# Nanobody mutations against a DUF4314 domain-containing protein

The target is a DUF4314 domain-containing protein from the Vibrio harveyi group.

Target sequence: MKIEGMPSQFKVNMVKNSFPEGTRIEMLSMQNDPDPIPTGTKGTVKSVDDMGTLLMSWDNGRTLGVCVLEGDEVKII

Starting nanobody, numbered sequentially: QVQLVESGGGLVQAGGSLTLSCVASGRTYNIQAMGWFRQAPGKEREFVAAINLIDGITNYADSVKGRFTISRDDAKNTVYLQMNSLKPEETAVYYCAALRFDTDDGRFKPKDYWGQGTQVTVSS

Modelled complex:
Amino acid sequence: MKIEGMPSQFKVNMVKNSFPEGTRIEMLSMQNDPDPIPTGTKGTVKSVDDMGTLLMSWDNGRTLGVCVLEGDEVKII
Amino acid sequence: QVQLVESGGGLVQAGGSLTLSCVASGRTYNIQAMGWFRQAPGKEREFVAAINLIDGITNYADSVKGRFTISRDDAKNTVYLQMNSLKPEETAVYYCAALRFDTDDGRFKPKDYWGQGTQVTVSS
């Protein structure tokens, strides 16, 4: 679900506060990518960029980023 | 889940001041940010000010910087907008907004909430 109304800086800071480096997550849904990270895959957050993208080290070796402000869904484990 | 109620609007002379209040109720424990938006007749709703409730960082629209101040009282679940040196073009309905995370079973679910608005009228 897209968050509307707040400035992008506040939305990005919100994501940075929720996903500090080292946070473990599980992929739940990534429907806007042609080669998504499979549901159930676990990974570690490396950082959050200035667009609110989670920069990832997935346990399967991939690094595809997660856009939690654009509909990607994850679980913090 | 979250209700936002604004107050403090009214009629004020140009150059004058008003303080708006927004009280949050319901499931307020995961509110991450609160802020103010305004909408003049026939115009799109525009951002005014916001405060991050985790780290206290504020953000203001360029048009209000130096004249408006956002602040909070966590004990009352209330956010304030102090508006000084008001201009006639700031006549609008002012809306409180909140950004809350639902973390049901660890799932990250950001959601916006909106109040019903309070009218501010600045006479020339």

All structures and effects on binding described here are computed estimates that have not been tested in the laboratory.

## Arg107→Asn + Phe108→His

What happens when these neighboring CDR3 residues become asparagine and histidine? The variant ranks better and becomes the best design so far. Asn107 replaces a salt bridge to target Glu73 with a hydrogen bond. His108 keeps the backbone hydrogen bond to target Val74 but leaves Ser18, Phe19 and Val68 for Lys75 and Ile76, bonding to the latter's backbone. Neutral polar groups may suit this strand, though neither mutation is tested alone.

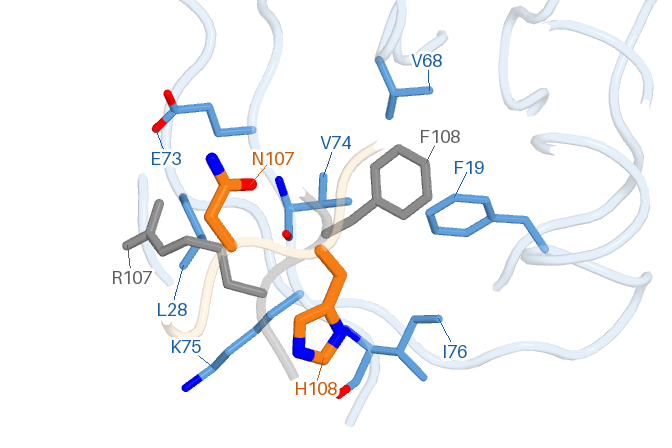
Arg107→Asn + Phe108→His near target Glu73, Val74 and Ile76, with old side chains gray, new ones orange and target residues blue. Throughout, dashed lines are the polar contacts of just the one model drawn; the text counts only contacts that most of the models share.

## Asn52→Ser

Does a shorter polar side chain suit CDR2? The predicted effect is positive, and Ser52 is kept. It retains the contact with target Phe10, while binder Ile54 gains target Asn13 and Asn17, and binder Asn59 hydrogen-bonds to target Gln9. The smaller residue may let the loop settle against this helix.

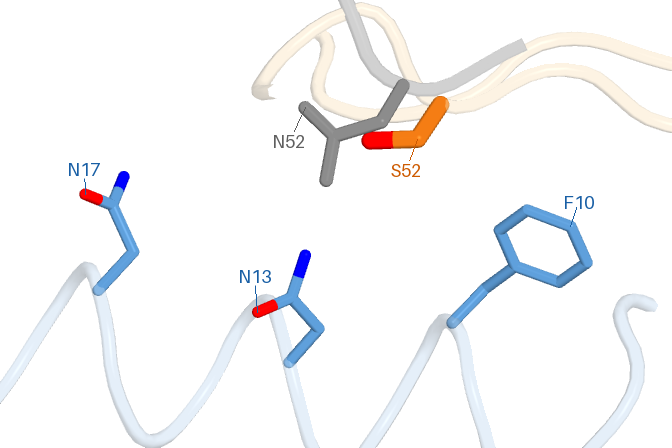
Asn52→Ser with target Phe10, Asn13 and Asn17.

## Arg100→Lys + Phe101→Trp

How does CDR3 fare with a different basic residue and a larger ring? The pair is predicted to be advantageous and is carried forward. Position 100 only grazes target Met14 either way. Trp101 keeps target Met14, Ser18 and Phe19, trades Ile76 for Val15 and Val68, and hydrogen-bonds to Ser18. Its broad ring and NH donor make it the likelier contributor.

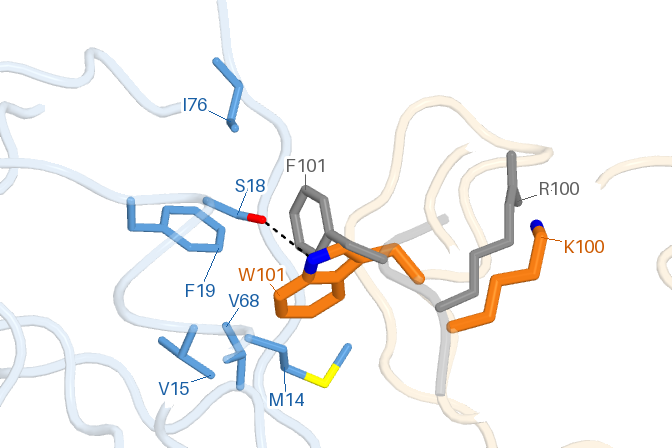
Arg100→Lys + Phe101→Trp with target Met14, Val15, Ser18 and Phe19.

## Asp55→Ser + Leu99→Phe

Can CDR2 give up a charge while CDR3 gains a ring? The variant ranks far worse than the best design so far. Binder position 55 goes from marginal contact to none that persists. Leu99 lies against target Met6, Phe10, Lys11 and Met14, whereas Phe99 loses Phe10, and binder Ser52 and Ile54 lose target Asn13. A rigid ring may fit this hydrophobic patch poorly.

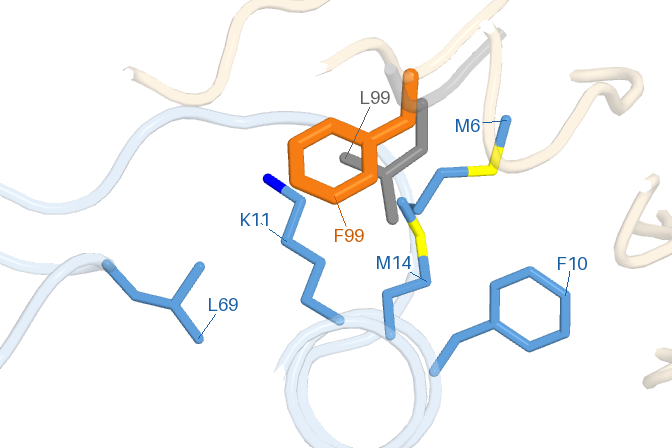
Leu99→Phe with target Met6, Phe10, Lys11 and Met14.

## Ala33→Tyr + Asn107→Tyr

What do tyrosines in CDR1 and CDR3 bring? Together they are predicted to destabilize the complex strongly. Tyr33 adds a hydrogen bond to target Asn13, but binder Ser52 loses its own and its contact with target Phe10, suggesting crowding. Tyr107 gives up both target Leu28 and the hydrogen bond to Glu73.

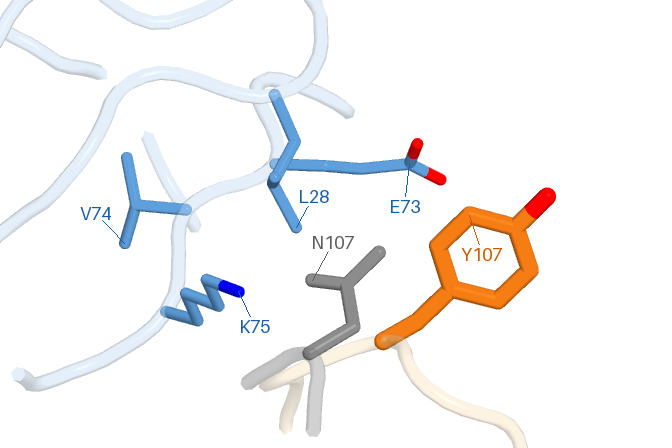
Asn107→Tyr with target Leu28 and Glu73.

## Ala97→Val + Pro110→Val

How do two valines in CDR3 compare? They rank worse. Val97 makes fuller contact with target Met6 than alanine does. Val110 keeps proline's contacts with target Met14 and Leu69 but loses Val68, and losing the backbone constraint of proline may also loosen the loop.

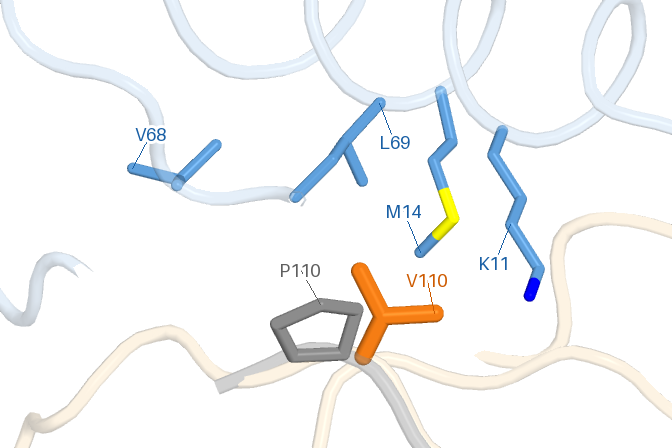
Pro110→Val with target Met14, Val68 and Leu69.

## Gly106→Ala + Pro110→Thr

Can CDR3 exchange a glycine and a proline for other small residues? The predicted effect is strongly negative, and no reliable binding arrangement emerges. In the parent, Gly106 skims target residues 74–76 and Pro110 rests against a hydrophobic patch. Both have unusual backbone preferences, so either mutation could disturb the loop.

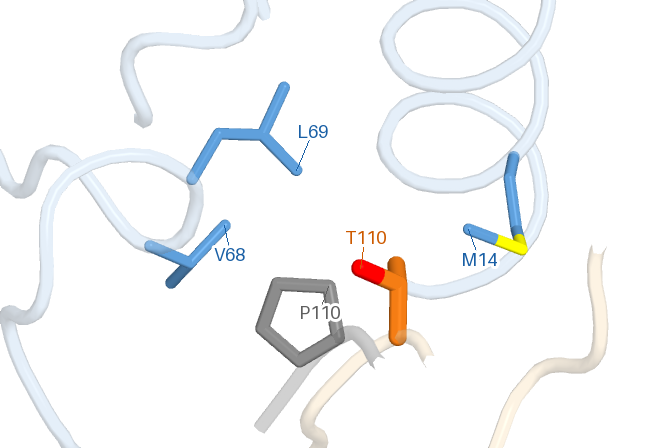
Pro110→Thr with target Met14, Val68 and Leu69.

## Gly35→Phe + Ser52→Ala

What follows from adding a ring to CDR1 and removing a hydroxyl from CDR2? The pair is predicted to be damaging. Phe35 reaches target Met6, Pro7 and Phe10, where glycine only brushes Met6. However, Ala52 cannot keep serine's hydrogen bond to target Asn13, and binder Leu99 loses target Phe10. The new contacts may come at the expense of existing ones.

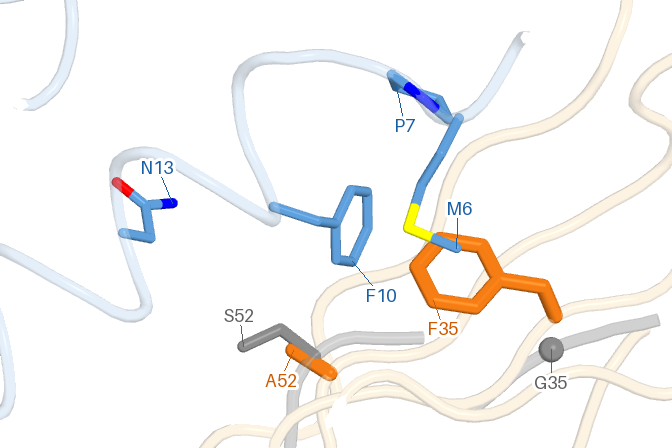
Gly35→Phe + Ser52→Ala with target Met6, Pro7, Phe10 and Asn13.

## Lys109→His + Pro110→Glu

How does a shift toward negative charge affect CDR3? The variant ranks far worse, with its placement on the target unresolved. It removes a lysine beside target Glu73 and would put a carboxylate among target Met14, Val68 and Leu69, where shedding water is probably costly.

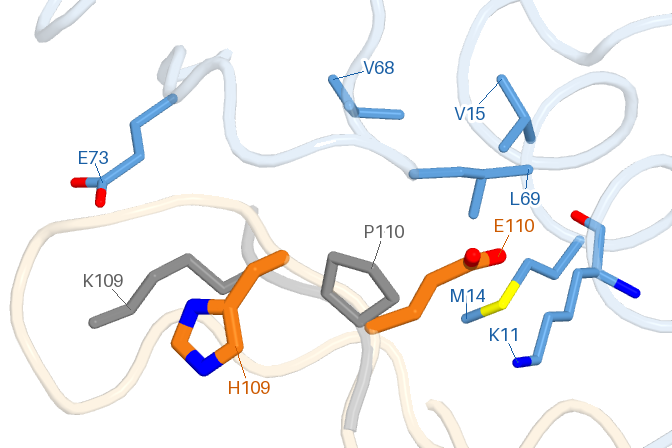
Lys109→His + Pro110→Glu overlaid on the earlier design's pose, with target Met14, Val68, Leu69 and Glu73.

## Thr58→Ser + Ala97→Arg

What about trimming a CDR2 residue while adding a long cation to CDR3? This is predicted to destabilize the complex. Position 58 stays peripheral. Arg97 meets target Met6 and hydrogen-bonds to the Glu4 backbone, but binder Leu99 loses target Phe10 and Lys11, and binder Pro110 loses target Met14. Arginine's bulk may displace these neighbors.

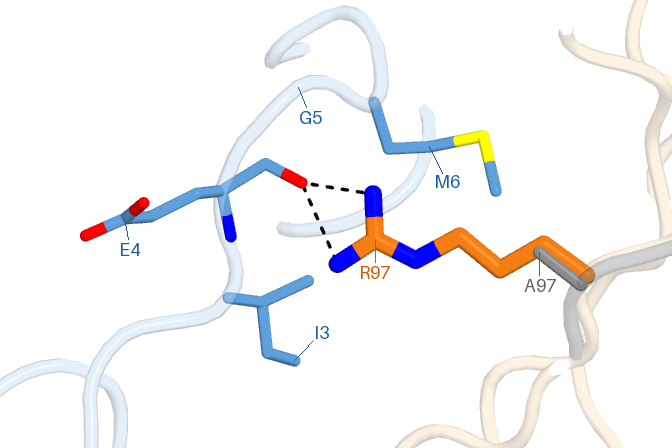
Ala97→Arg with target Glu4 and Met6.

## Leu99→Arg + Pro110→Asn

Can these two CDR3 positions turn polar? The mutations are predicted to be severely damaging, and the modeled complex is too uncertain to assign contacts. Both original residues touch target Met14, so the change presumably strips nonpolar cover from it. Arg99 might also be repelled by target Lys11.

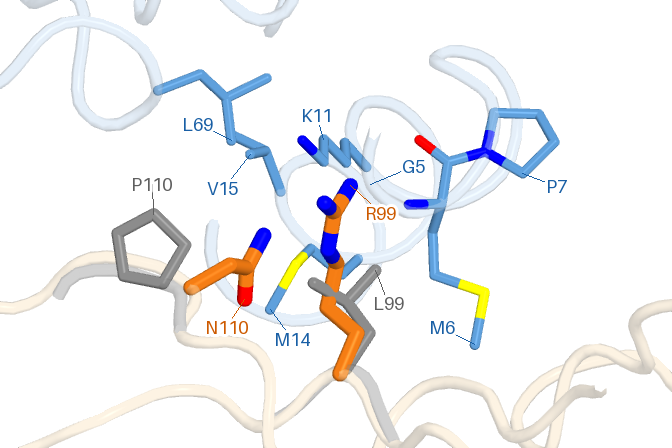
Leu99→Arg + Pro110→Asn overlaid on the earlier design's pose, with target Met6, Lys11, Met14 and Leu69.

## Asn59→Pro

What does proline do at this CDR2 position? Its predicted effect is negative. Pro59 still touches target Phe10 but loses Gln9, to which asparagine hydrogen-bonds. Binder Ser52 also loses its bond to target Asn13, so proline may distort CDR2 more widely.

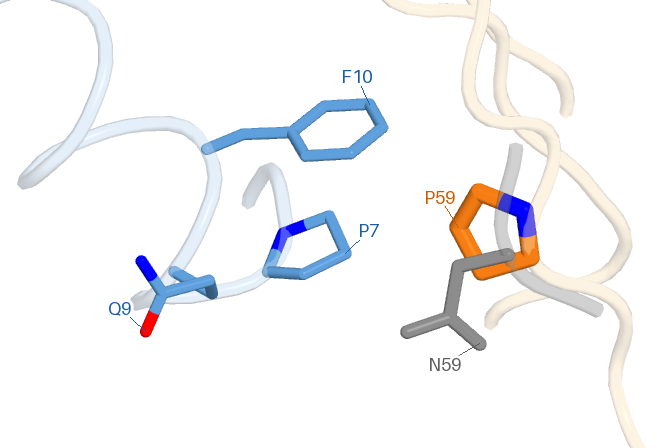
Asn59→Pro with target Pro7, Gln9 and Phe10.

## Gly35→Trp + Pro110→Leu

Is there room for larger hydrophobic residues in CDR1 and CDR3? The variant ranks far worse and cannot be placed reliably. Tryptophan may overfill the space by target Met6. Leucine should suit target Val68 and Leu69 chemically, but it lacks proline's compact ring.

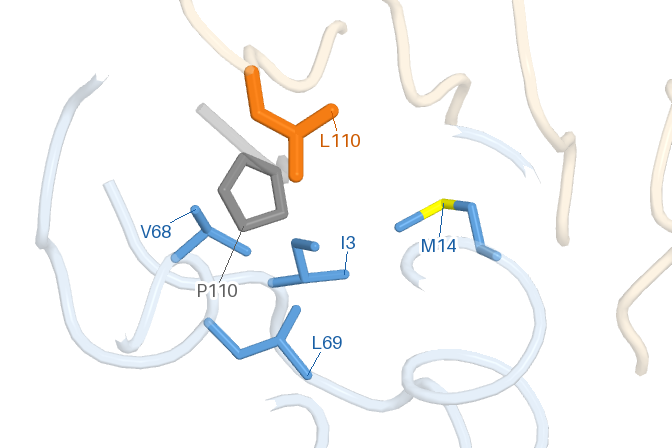
Pro110→Leu with target Met14, Val68 and Leu69.

## Thr103→Ile + Asn107→His

How do isoleucine and histidine fare in CDR3? They are predicted to stabilize the complex, making this the best design so far. Position 103 has no lasting target contact before or after. His107 keeps target Leu28 and the hydrogen bond to Glu73, and also lies against Glu73, while binder Trp101 gains a bond to the target Met14 backbone. Histidine plausibly combines bonding with a closer fit, though Ile103 could act indirectly.

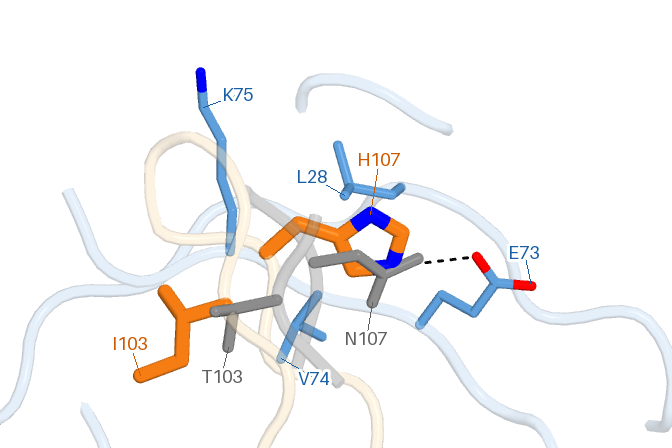
Thr103→Ile + Asn107→His with target Leu28 and Glu73.

## Ile54→Val + Asn59→Asp

What results from shortening one CDR2 residue and making another acidic? The predicted effect is strongly negative. Val54 keeps target Asn17 but loses Asn13, and Asp59 trades target Pro7 for a hydrogen bond to Gln9. Placing a charge beside target Phe10 may be costly, and the salt bridge from binder Asp105 to target Lys75 also disappears.

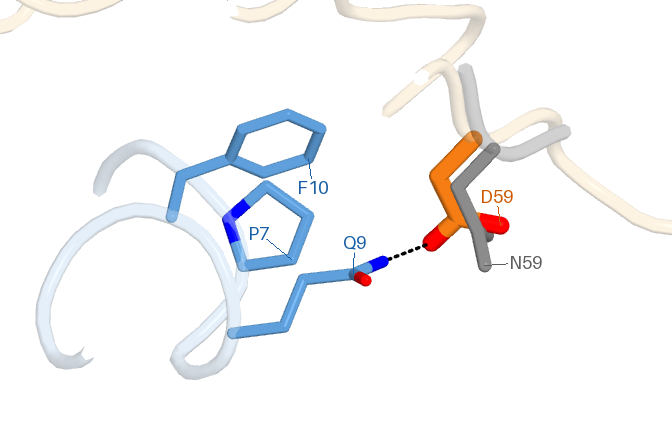
Asn59→Asp with target Pro7, Gln9 and Phe10.

## Ile51→Val + Gly106→Met

What if CDR2 loses one carbon and CDR3 gains a long side chain? The pair is predicted to destabilize the complex greatly. Position 51 remains only loosely near target Phe10. In this parent, Gly106 forms a backbone hydrogen bond with target Ile76, which Met106 loses, along with the neighboring Asp105 salt bridge to target Lys75. The close approach to this strand may depend on glycine.

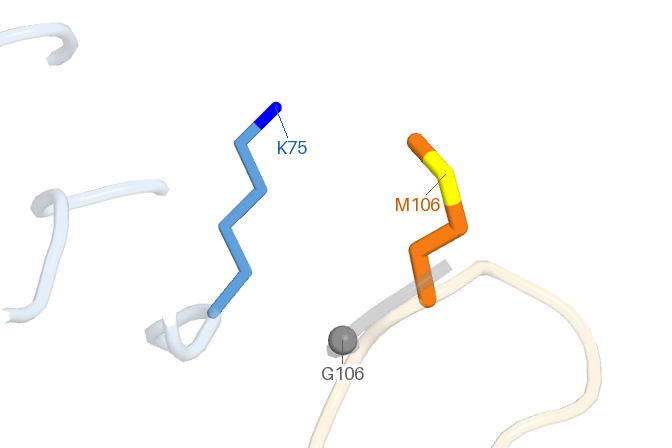
Gly106→Met near target Lys75, with the old binder overlaid on the new pose.

## Ala50→Tyr + Asp112→Leu

How do a CDR2 ring and a nonpolar CDR3 residue perform? They rank far worse, yielding no dependable model of the complex. Ala50 nestles against target Met6 and Phe10, where tyrosine probably lacks room. The loss of Asp112, which touches target Ile3, could also contribute.

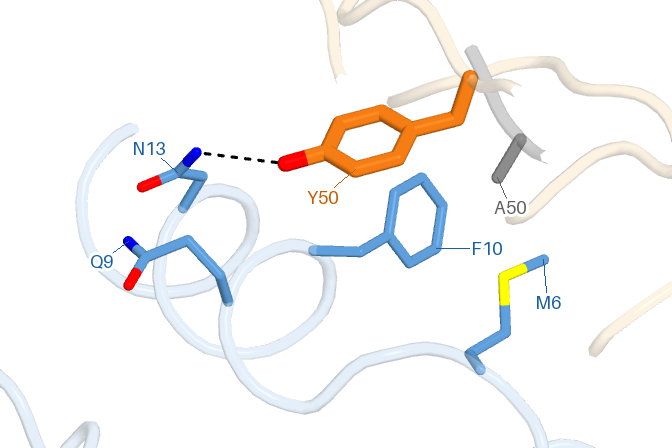
Ala50→Tyr with target Met6 and Phe10.

## Trp101→Ser + His107→Lys

Can serine and lysine stand in for two CDR3 rings? The exchange is predicted to be highly damaging. Ser101 still hydrogen-bonds to target Ser18 but loses Val15, Phe19 and the bond to the Met14 backbone. Lys107 keeps target Leu28 yet loses Glu73, despite their opposite charges. Shape seems to matter as well as polarity.

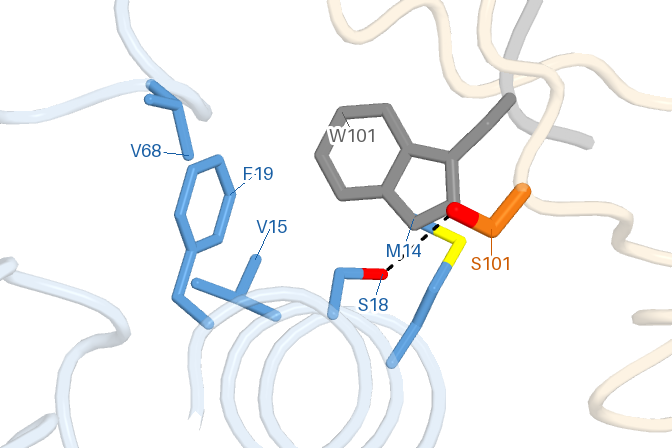
Trp101→Ser with target Met14, Val15, Ser18 and Phe19.

## Ser52→Tyr + Asn59→Phe

What do two aromatic residues do in CDR2? The variant ranks worse. Tyr52 hydrogen-bonds to target Asn17 and to the backbone of Asn13 and Met14, but binder Gln32 loses its bond to target Asn17 and binder Ile54 loses target Asn13. Phe59 trades target Phe10 for Gln9. The rings appear to displace established contacts.

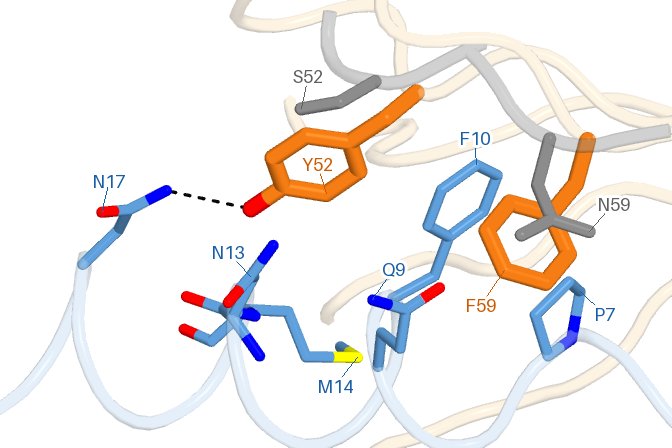
Ser52→Tyr + Asn59→Phe with target Gln9, Phe10, Asn13, Met14 and Asn17.

## What the predictions favor

The best design overall carries Asn52→Ser + Arg100→Lys + Phe101→Trp + Thr103→Ile + Arg107→His + Phe108→His. It ranks far better than the starting nanobody, and its interface is modeled with confidence.

Final nanobody: QVQLVESGGGLVQAGGSLTLSCVASGRTYNIQAMGWFRQAPGKEREFVAAISLIDGITNYADSVKGRFTISRDDAKNTVYLQMNSLKPEETAVYYCAALKWDIDDGHHKPKDYWGQGTQVTVSS

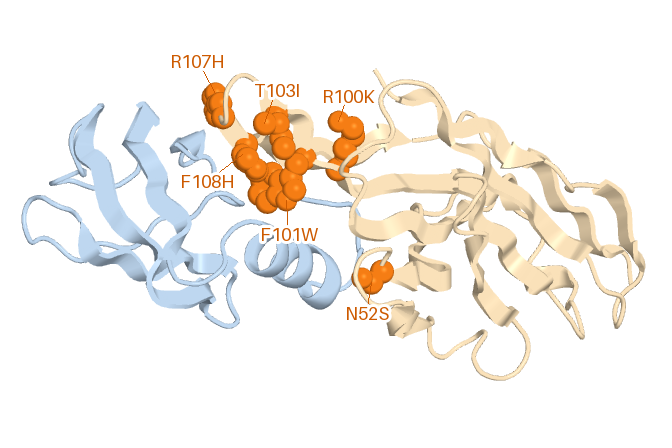
The final complex, with the target pale blue, the binder pale orange and side chains that differ from the start shown as orange spheres.

The predictions favor close-fitting cover for target Met6, Phe10 and Met14. Binder Leu99 touches all three, small Ala33, Ala50 and Ser52 flank the phenylalanine, and framework Phe37 and Phe47 cover target Gly5 and Met6. A large ring with a hydrogen-bond donor, Trp101, suits target Met14, Val15, Ser18 and Phe19. Binder Gln32 and Ile54 meet target Asn17, and neutral Asn59 lies by target Pro7 and Phe10.

Along target residues 73–76, the preferred arrangement has backbone hydrogen bonds from binder Gly106 and His108, a salt bridge from Asp105, and a compact polar residue, His107, bonded to target Glu73. Pro110, beside target Leu69, appears worth keeping, since every variant replacing it ranks worse, although each carries a second mutation.

The predictions argue against bulk at binder positions 33, 35, 50, 52 and 97, charge against the hydrophobic patches, proline at 59, and any side chain at 106. Most of these lessons come from paired mutations, so individual contributions remain uncertain. Repeatedly, a new hydrogen bond or contact fails to improve the ranking when neighboring residues lose theirs.